# Mutating a helical minibinder against a C2H2-type domain-containing protein

The target is a C2H2-type domain-containing protein, or possibly one domain of it: MLTIDCKDVLSIKNELLVYVADKVAAIPTLKQHQFTLSTFDDDDIIDADLVISAIKEYLDSIDEGKNFAVISNDRKINITSISGRVIERESVEQSEMFTCTHCGFVTRYQVELNVHMRIHYL

The starting design is a minibinder of 63 residues: SEEAMFYVLYRQYLRFSKQKNKNLKKLKKLYEVSIEMYYEFSNEEIKEAIAYLISLIKELINQ

Folding the sequences together gives this model.
């Protein structure tokens, strides 16, 4: 189990969870100020360095990489604001919206739409 | 968010379904986690998506 403390980056906690969990193929558990990553196999251990790299990649993709330190200690990763930078909700990139042409269902997640469309055609 | 959690679980299902050699241990774990999420979620549309995902995982396990 690996914990990612998102207190300094609360506005992007969900986006980080999605990016990191997908990148490391882990089971996420969402909490108010953090999320945790667990393995599908109890014998596997999540590589903290791989998770740190994924977090840094995401932060770089939104031009915030130099404003936050990503440091692990004892199976906990802290994302700490170096410059006092706070990521505002408005500065987060708006996701594409996907619309079902059948019923008008809208989602920002392609896989949600895909599952929805399959339900329509069963 | 519930949508983000669904997306991650469904993406894991897709990853496992494309593997030539299915890992039954991991599929059963994904099945258990998906059932837990079904009972934790409150949005009826997301709960229906999870229920469908659970059925897909079960089919893959039983292949």
């Amino acid at each position: 189990m690996l914990t990612i403390d998102c207190k300094d980056v609360l506005s992007i906690k969900n986006e980080l969870l999605v990016y990191v969990a997908d990148k490391v193929a882990a089971i996420p558990t969402l909490k108010q100020h953090q999320f945790t990553l667990s393995t599908f196999d109890d014998d596997d251990i999540i590589d903290a360095d791989l998770v740190i790299s994924a977090i840094k990649e995401y932060l770089d993709s939104i031009d915030e990489g130099k404003n936050f330190a990503v440091i692990s200690n004892d199976r906990k990763i802290n994302i700490t604001s170096i410059s006092g930078r706070v990521i505002e909700r408005e500065s987060v990139e708006q996701s594409e919206m996907f619309t079902c042409t059948h019923c008008g269902f809208v989602t920002r997640y392609q896989v949600e739409l895909n599952v929805h469309m399959r339900i329509h055609y069963l | 968010s519930e949508e983000a959690m669904f997306y991650v679980l469904y993406r894991q299902y897709l990853r496992f379904s494309k593997q030539k050699n299915k890992n039954l241990k991991k599929l059963k774990k994904l099945y258990e986690v998906s059932i837990e999420m079904y009972y934790e979620f409150s949005n009826e549309e997301i709960k229906e998506a999870i229920a469908y995902l659970i059925s897909l995982i079960k089919e893959l396990i039983n292949q």

The site combines a target helix carrying N14, L17, V18, A21 and D22, a strand around I27 and P28, a loop bearing F40 and D41, and a helical stretch from V111 to I119. The binder's first helix runs across the middle, its second meets I27 and the F40 loop, and its third reaches toward R118.

Nothing here is measured in an assay: the structures and all effects on binding are a model's predictions. Each mutant is compared with the parent sequence, meaning the best design up to that point.

## V33->T

Q: V33, in the binder's second helix, rests against the target's I27. What happens with the similarly sized threonine?

A: Predicted affinity decreases, and the mutation is dropped. The mutant cannot be placed reliably on the target, so it is only a guess that a hydroxyl suits this nonpolar spot poorly.

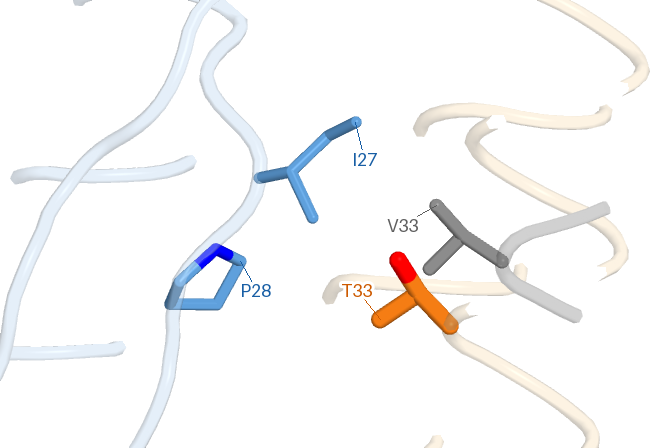
V33->T near target I27 and P28, with the old side chain in gray, the new one in orange and target residues in blue. Throughout, dashed lines are the polar contacts of just the one model drawn; the text counts only contacts that most of the models share.

## E45->L

Q: E45, in the binder's third helix, has no lasting contact with the target. Does leucine make a difference?

A: Predicted affinity is about the same, so E45 stays. The leucine reaches the target's F105, but the added contact brings no clear benefit.

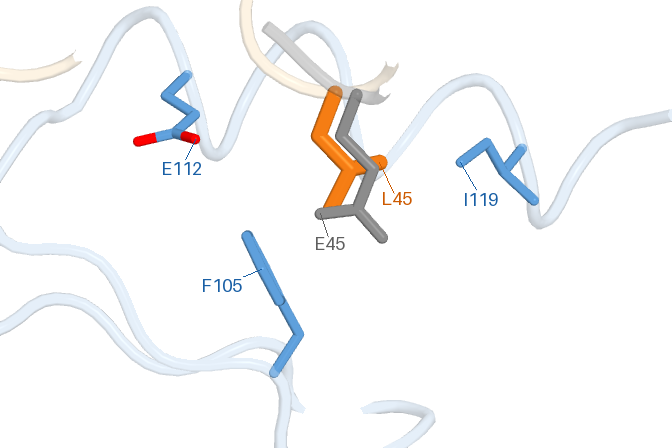
E45->L with target F105, E112 and I119.

## Y7->M

Q: Y7, in the binder's first helix, lies against target V18, Y109 and V111. How does methionine compare?

A: The modelled interface improves, and Y7->M enters the parent sequence. M7 touches V18 and V111; elsewhere, binder A4 meets target N14 while binder R15 leaves target A25. A slim, flexible chain may fit between the target's helices more easily than a rigid ring.

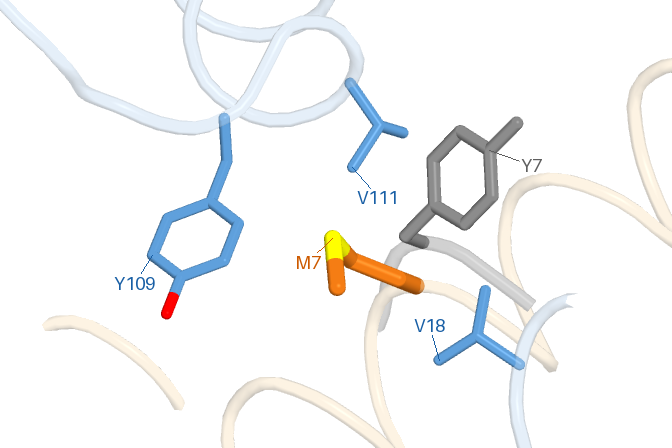
Y7->M among target V18, Y109 and V111.

## F6->I

Q: Next door, binder F6 touches target V111 and V115. What follows from exchanging its ring for isoleucine?

A: A large predicted loss follows, and F6 is kept. No trustworthy bound arrangement emerges, so contacts cannot explain it. The shorter, beta-branched chain may fill the space poorly or favor the helix less.

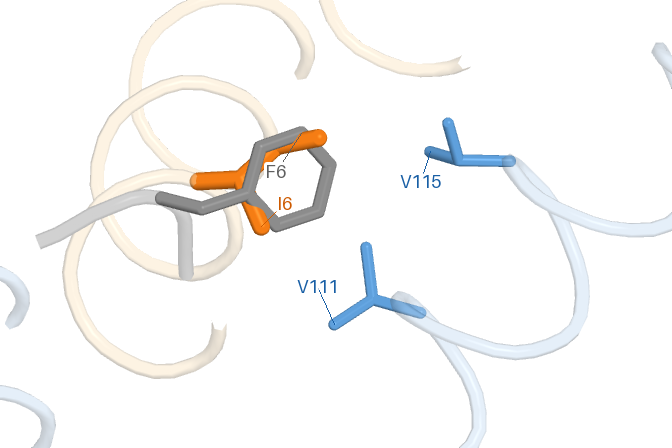
F6->I beside target V111 and V115.

## Q12->L

Q: Q12, in the binder's first helix, hydrogen bonds to the backbone of target A21 and touches A25 and F40. What does leucine do here?

A: This mutant is expected to be a stronger binder and becomes the parent sequence. L12 gives up the hydrogen bond but keeps A25 and F40. Binder R15 regains A25, while binder K25 packs less against target D41. The greasy surroundings probably reward a nonpolar chain more than they did the bond.

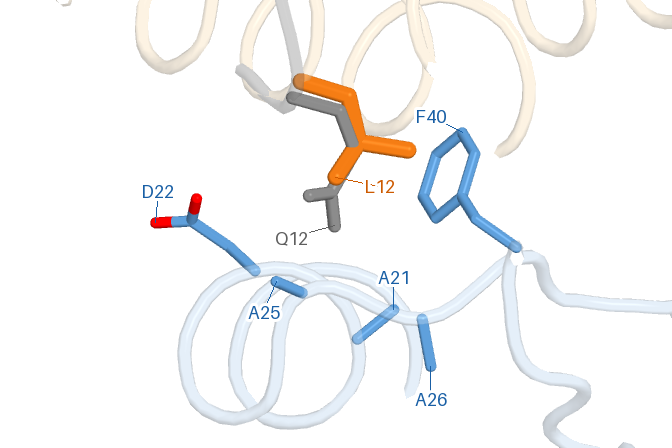
Q12->L with target A21, D22, A25, A26 and F40.

## E48->K

Q: E48, in the binder's third helix, makes no consistent target contact. Does reversing its charge matter?

A: The prediction hardly moves, and the parent sequence stands. K48 also stays clear of the target, which probably explains the indifference, although binder M5 loses touch with target L17.

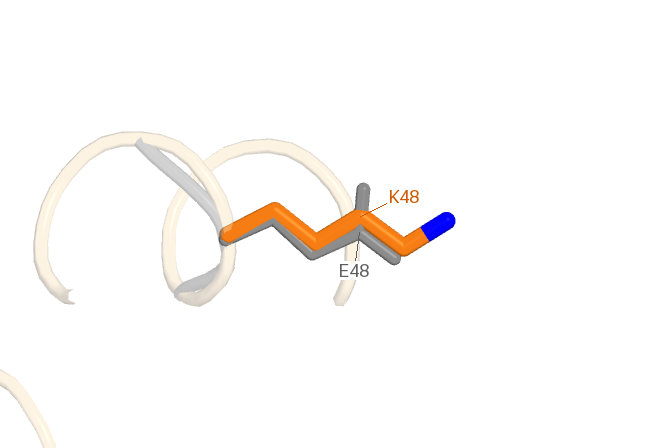
E48->K, with the old binder overlaid on the new pose and no target residue near enough to draw.

## V8->A

Q: V8, in the binder's first helix, contacts target L17, V18, A21 and P28. What comes of shortening it to alanine?

A: Predicted affinity increases, and V8->A is carried forward. A8 touches only P28, while binder L12 now reaches target I27. A smaller residue may let the helix settle more comfortably, despite having fewer partners itself.

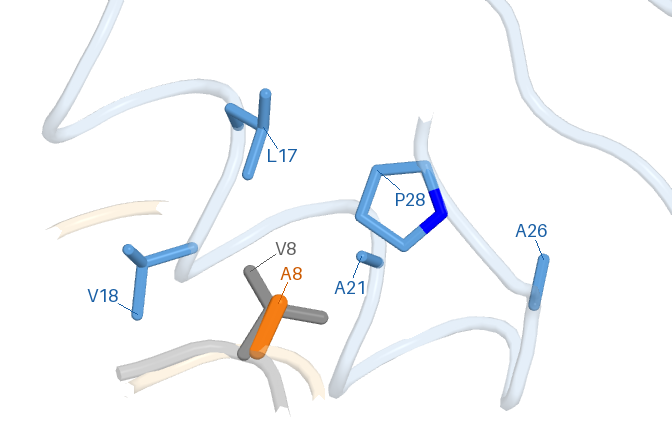
V8->A facing target L17, V18, A21, A26 and P28.

## K26->L

Q: K26, in the binder's second helix, leans on target F40. How does leucine fare beside that ring?

A: The mutant is expected to be a weaker binder and is set aside. L26 still touches F40, so the contacts offer little explanation. A polar side chain may be preferable near the target's acidic D41.

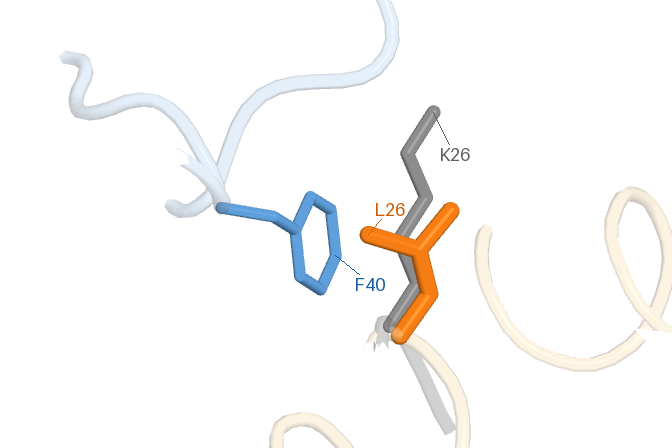
K26->L beside target F40.

## F6->Y

Q: In the current parent sequence, binder F6 touches target V111. What if its ring acquires a hydroxyl?

A: The modelled interface deteriorates, so phenylalanine remains. Y6 meets target N114 instead of V111, and binder L12 loses target I27. The hydroxyl may draw the ring away from its nonpolar seat.

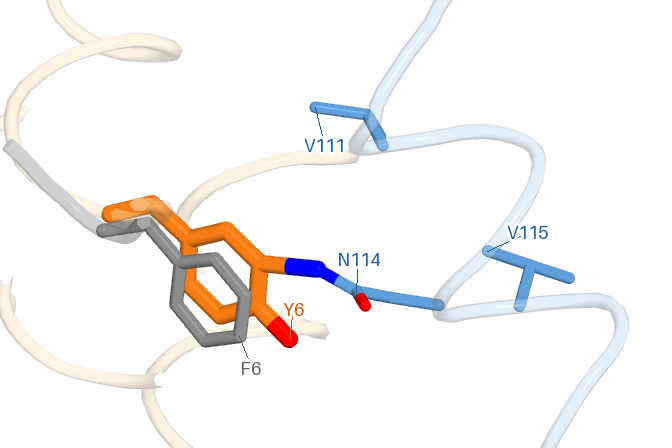
F6->Y with target V111, N114 and V115.

## L9->Y and Y52->M

Q: L9, in the binder's first helix, has no stable target contact, while Y52, in the third, lies against target R118. What happens when they become tyrosine and methionine, respectively?

A: The pair gives a predicted gain, and both join the parent sequence. Y9 meets target I27 and P28, and M52 touches target I119. Binder F6 and V33 lose their contacts with V111 and I27. The new ring plausibly covers the strand better, but neither mutation can be credited separately.

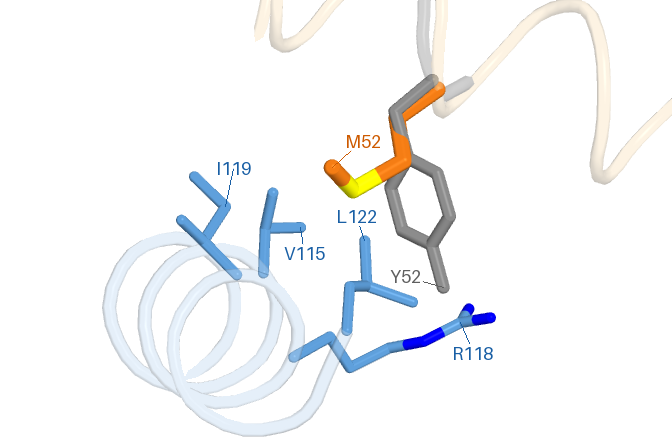
Y52->M near target V115, R118, I119 and L122.

## A4->M and K29->M

Q: A4, in the binder's first helix, touches target N14, and K29, in the second, lies across target I27 and F40. What does methionine at both positions bring?

A: Predicted affinity decreases sharply, and neither is kept. M4 extends to target E15 and V18 as well as N14, and M29 keeps the lysine's partners. Binder A8 gains target V18 and binder Y9 hydrogen bonds to the P28 backbone, but M5 loses target T29 and M7 loses target V18 and Y109. The first helix may be displaced, though this mutant cannot show which change is responsible.

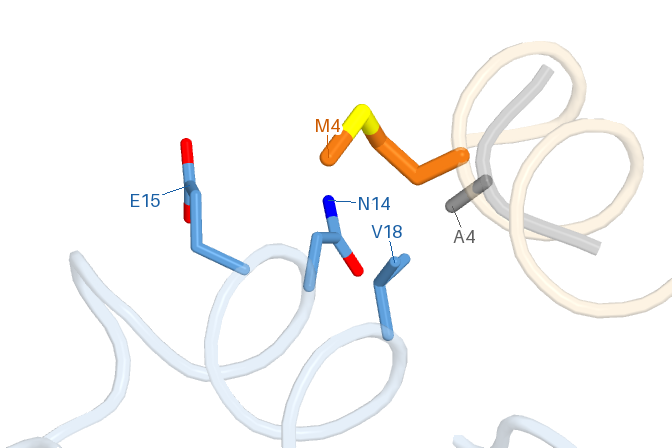
A4->M in the double mutant, with target N14, E15 and V18.

## L12->F

Q: Binder L12 sits against target A25, I27 and F40. How does the site respond to phenylalanine?

A: The modelled interface deteriorates greatly, and L12 stays. F12 has the same partners, but the binder shifts. Its M5 loses target L17 and T29, and its Y9 loses P28. New contacts from binder F6, K26 and K29 to target V111, D44 and the F40 backbone, respectively, do not compensate. The ring is probably too bulky for a spot that suits leucine.

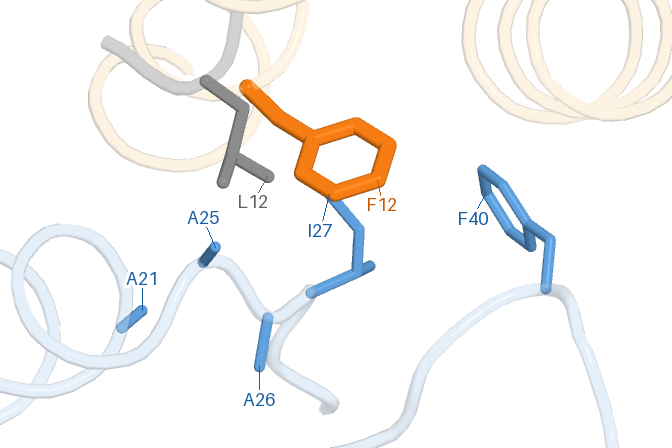
L12->F among target A21, A25, A26, I27 and F40.

## A4->E

Q: Binder A4 touches only target N14. What is the effect of glutamate there?

A: The result is a predicted loss, leaving the parent sequence unchanged. E4 touches target N14 and V18 but brings its negative charge close to target E15. Repulsion is a likely cause, and added size may contribute.

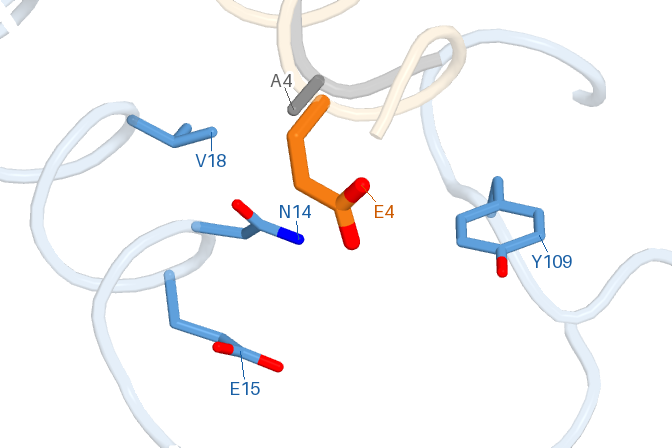
A4->E with target N14, E15, V18 and Y109.

## M5->N

Q: M5, in the binder's first helix, nestles among target L17, P28, T29 and L30. What changes with asparagine?

A: This mutant is expected to be a much weaker binder and is discarded. N5 hydrogen bonds to the L30 backbone but gives up the methionine's packing, and binder M7 and Y10 lose target V18 and V111, respectively. A polar bond apparently cannot replace a well-filled hydrophobic patch.

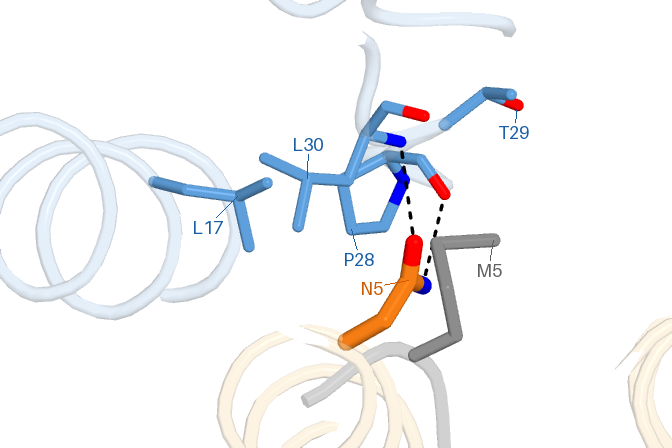
M5->N against target L17, P28, T29 and L30.

## S1->M

Q: S1, at the binder's amino terminus, makes a backbone hydrogen bond to target N14. Does switching its side chain to methionine matter?

A: Predicted affinity decreases, so serine is retained. M1 only grazes target N14 and L30, and the hydrogen bond is gone. The larger side chain may pull the terminal backbone out of position.

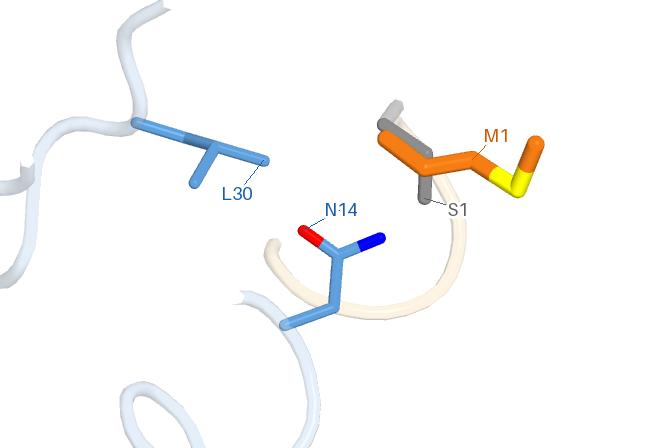
S1->M near target N14 and L30.

## K26->L with Y9 and M52 present

Q: Binder K26 still rests on target F40, but the parent sequence now carries Y9 and M52. How does leucine do in this setting?

A: Again there is a predicted loss, and K26 stays. L26 keeps F40, while the neighboring binder K25 loses its salt bridge to target D41. This fits the idea that the acidic loop prefers polar company.

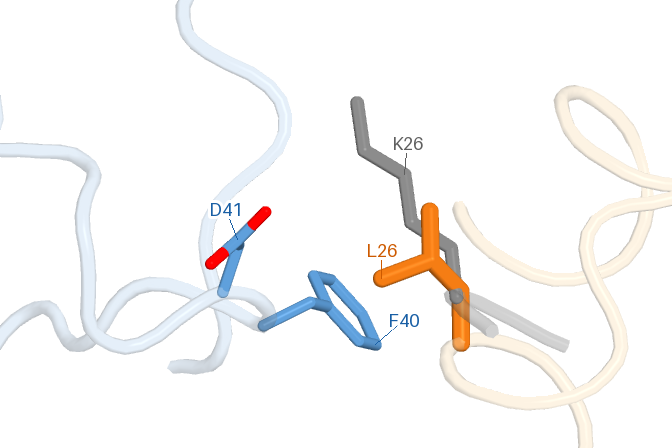
K26->L with target F40 and D41.

## A4->M

Q: What happens when binder A4, which touches target N14, becomes methionine while K29 is left in place?

A: The modelled interface deteriorates, and alanine remains. M4 touches target N14, E15 and V18. Binder A8 trades target P28 for V18, while M5 loses target T29 and L12 loses target I27, suggesting that bulk here unseats the helix. The double mutant's larger predicted loss hints that K29->M also costs something, though it is never tried alone.

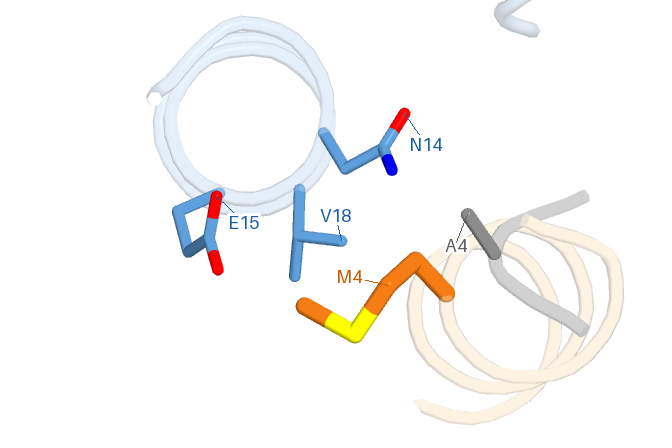
A4->M beside target N14, E15 and V18.

## K26->H

Q: How does histidine compare with binder K26 as a neighbor for target F40?

A: Predicted affinity is essentially level, so the parent sequence keeps lysine. H26 touches target F40 and D41 and hydrogen bonds to the latter. Like lysine and unlike leucine, it combines a packing surface with a polar group, which may be why it is tolerated.

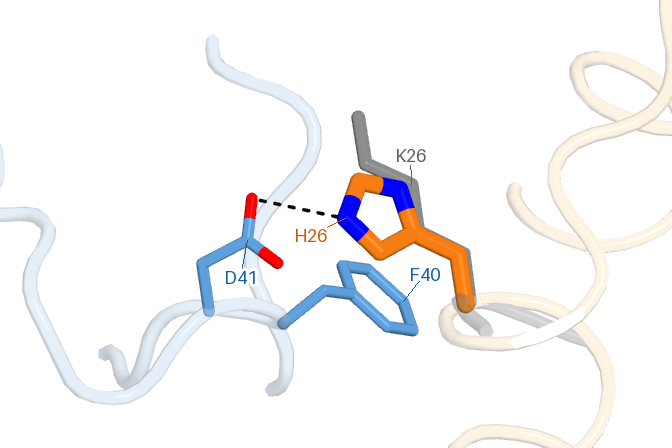
K26->H next to target F40 and D41.

## S42->E

Q: S42 lies in a binder loop with no regular target contact. What does a negative charge there do?

A: There is no clear predicted gain or loss, and the mutation is not adopted. E42 likewise finds no steady partner, probably because it lies too far from the target.

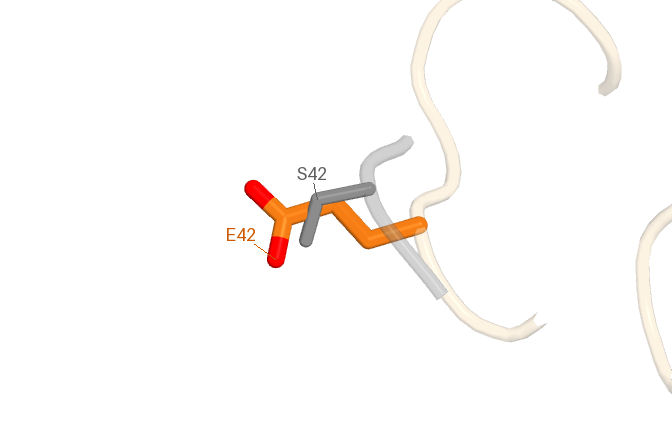
S42->E, with no target residue close enough to show.

## The resulting design

The best design carries Y7->M, V8->A, L9->Y, Q12->L and Y52->M. It is expected to be a much stronger binder than the starting design, and its interface is modelled with confidence.

Its sequence is: SEEAMFMAYYRLYLRFSKQKNKNLKKLKKLYEVSIEMYYEFSNEEIKEAIAMLISLIKELINQ

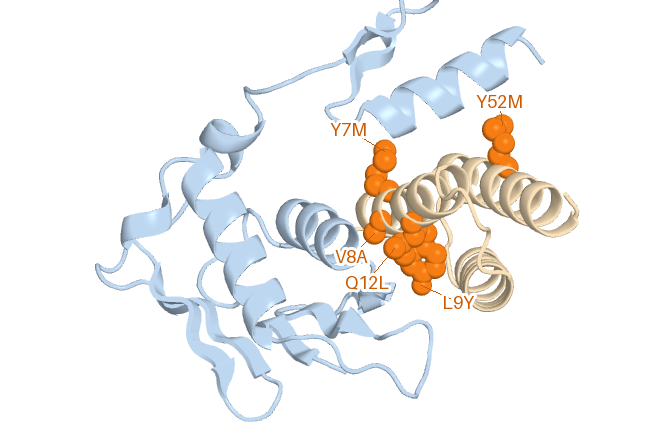
The whole final complex, with the target in pale blue, the binder in pale orange and the side chains that differ from the start as orange spheres.

## What this target wants from a binder

The predictions favor a first helix whose nonpolar side chains are carefully sized. Binder M5 fills the patch formed by target L17, P28, T29 and L30, flexible M7 lies between target V18 and V111, and L12 fits against target A25, I27 and F40. Alanine is favored at binder positions 4 and 8. Binder Y9 on the target's strand and M52 on its I119 are favored as a pair.

Around this core, the modelled interface keeps polar links from binder S1 to target N14, R15 to D22, and K25 to D41, although R15 and K25 are not probed by mutation. Binder F16, K26, K29 and L30 surround target F40, and position 26 does about equally well with lysine or histidine.

The predictions argue against bulk or negative charge at binder position 4, asparagine at 5, phenylalanine at 12, leucine at 26 and methionine at 1. They also favor keeping F6 and V33 over the replacements tried, even though neither steadily touches the target in the final model. Mutations at 42, 45 and 48 make little difference. Overall, a side chain that lets its neighbors stay seated appears to count for more than one that adds contacts of its own.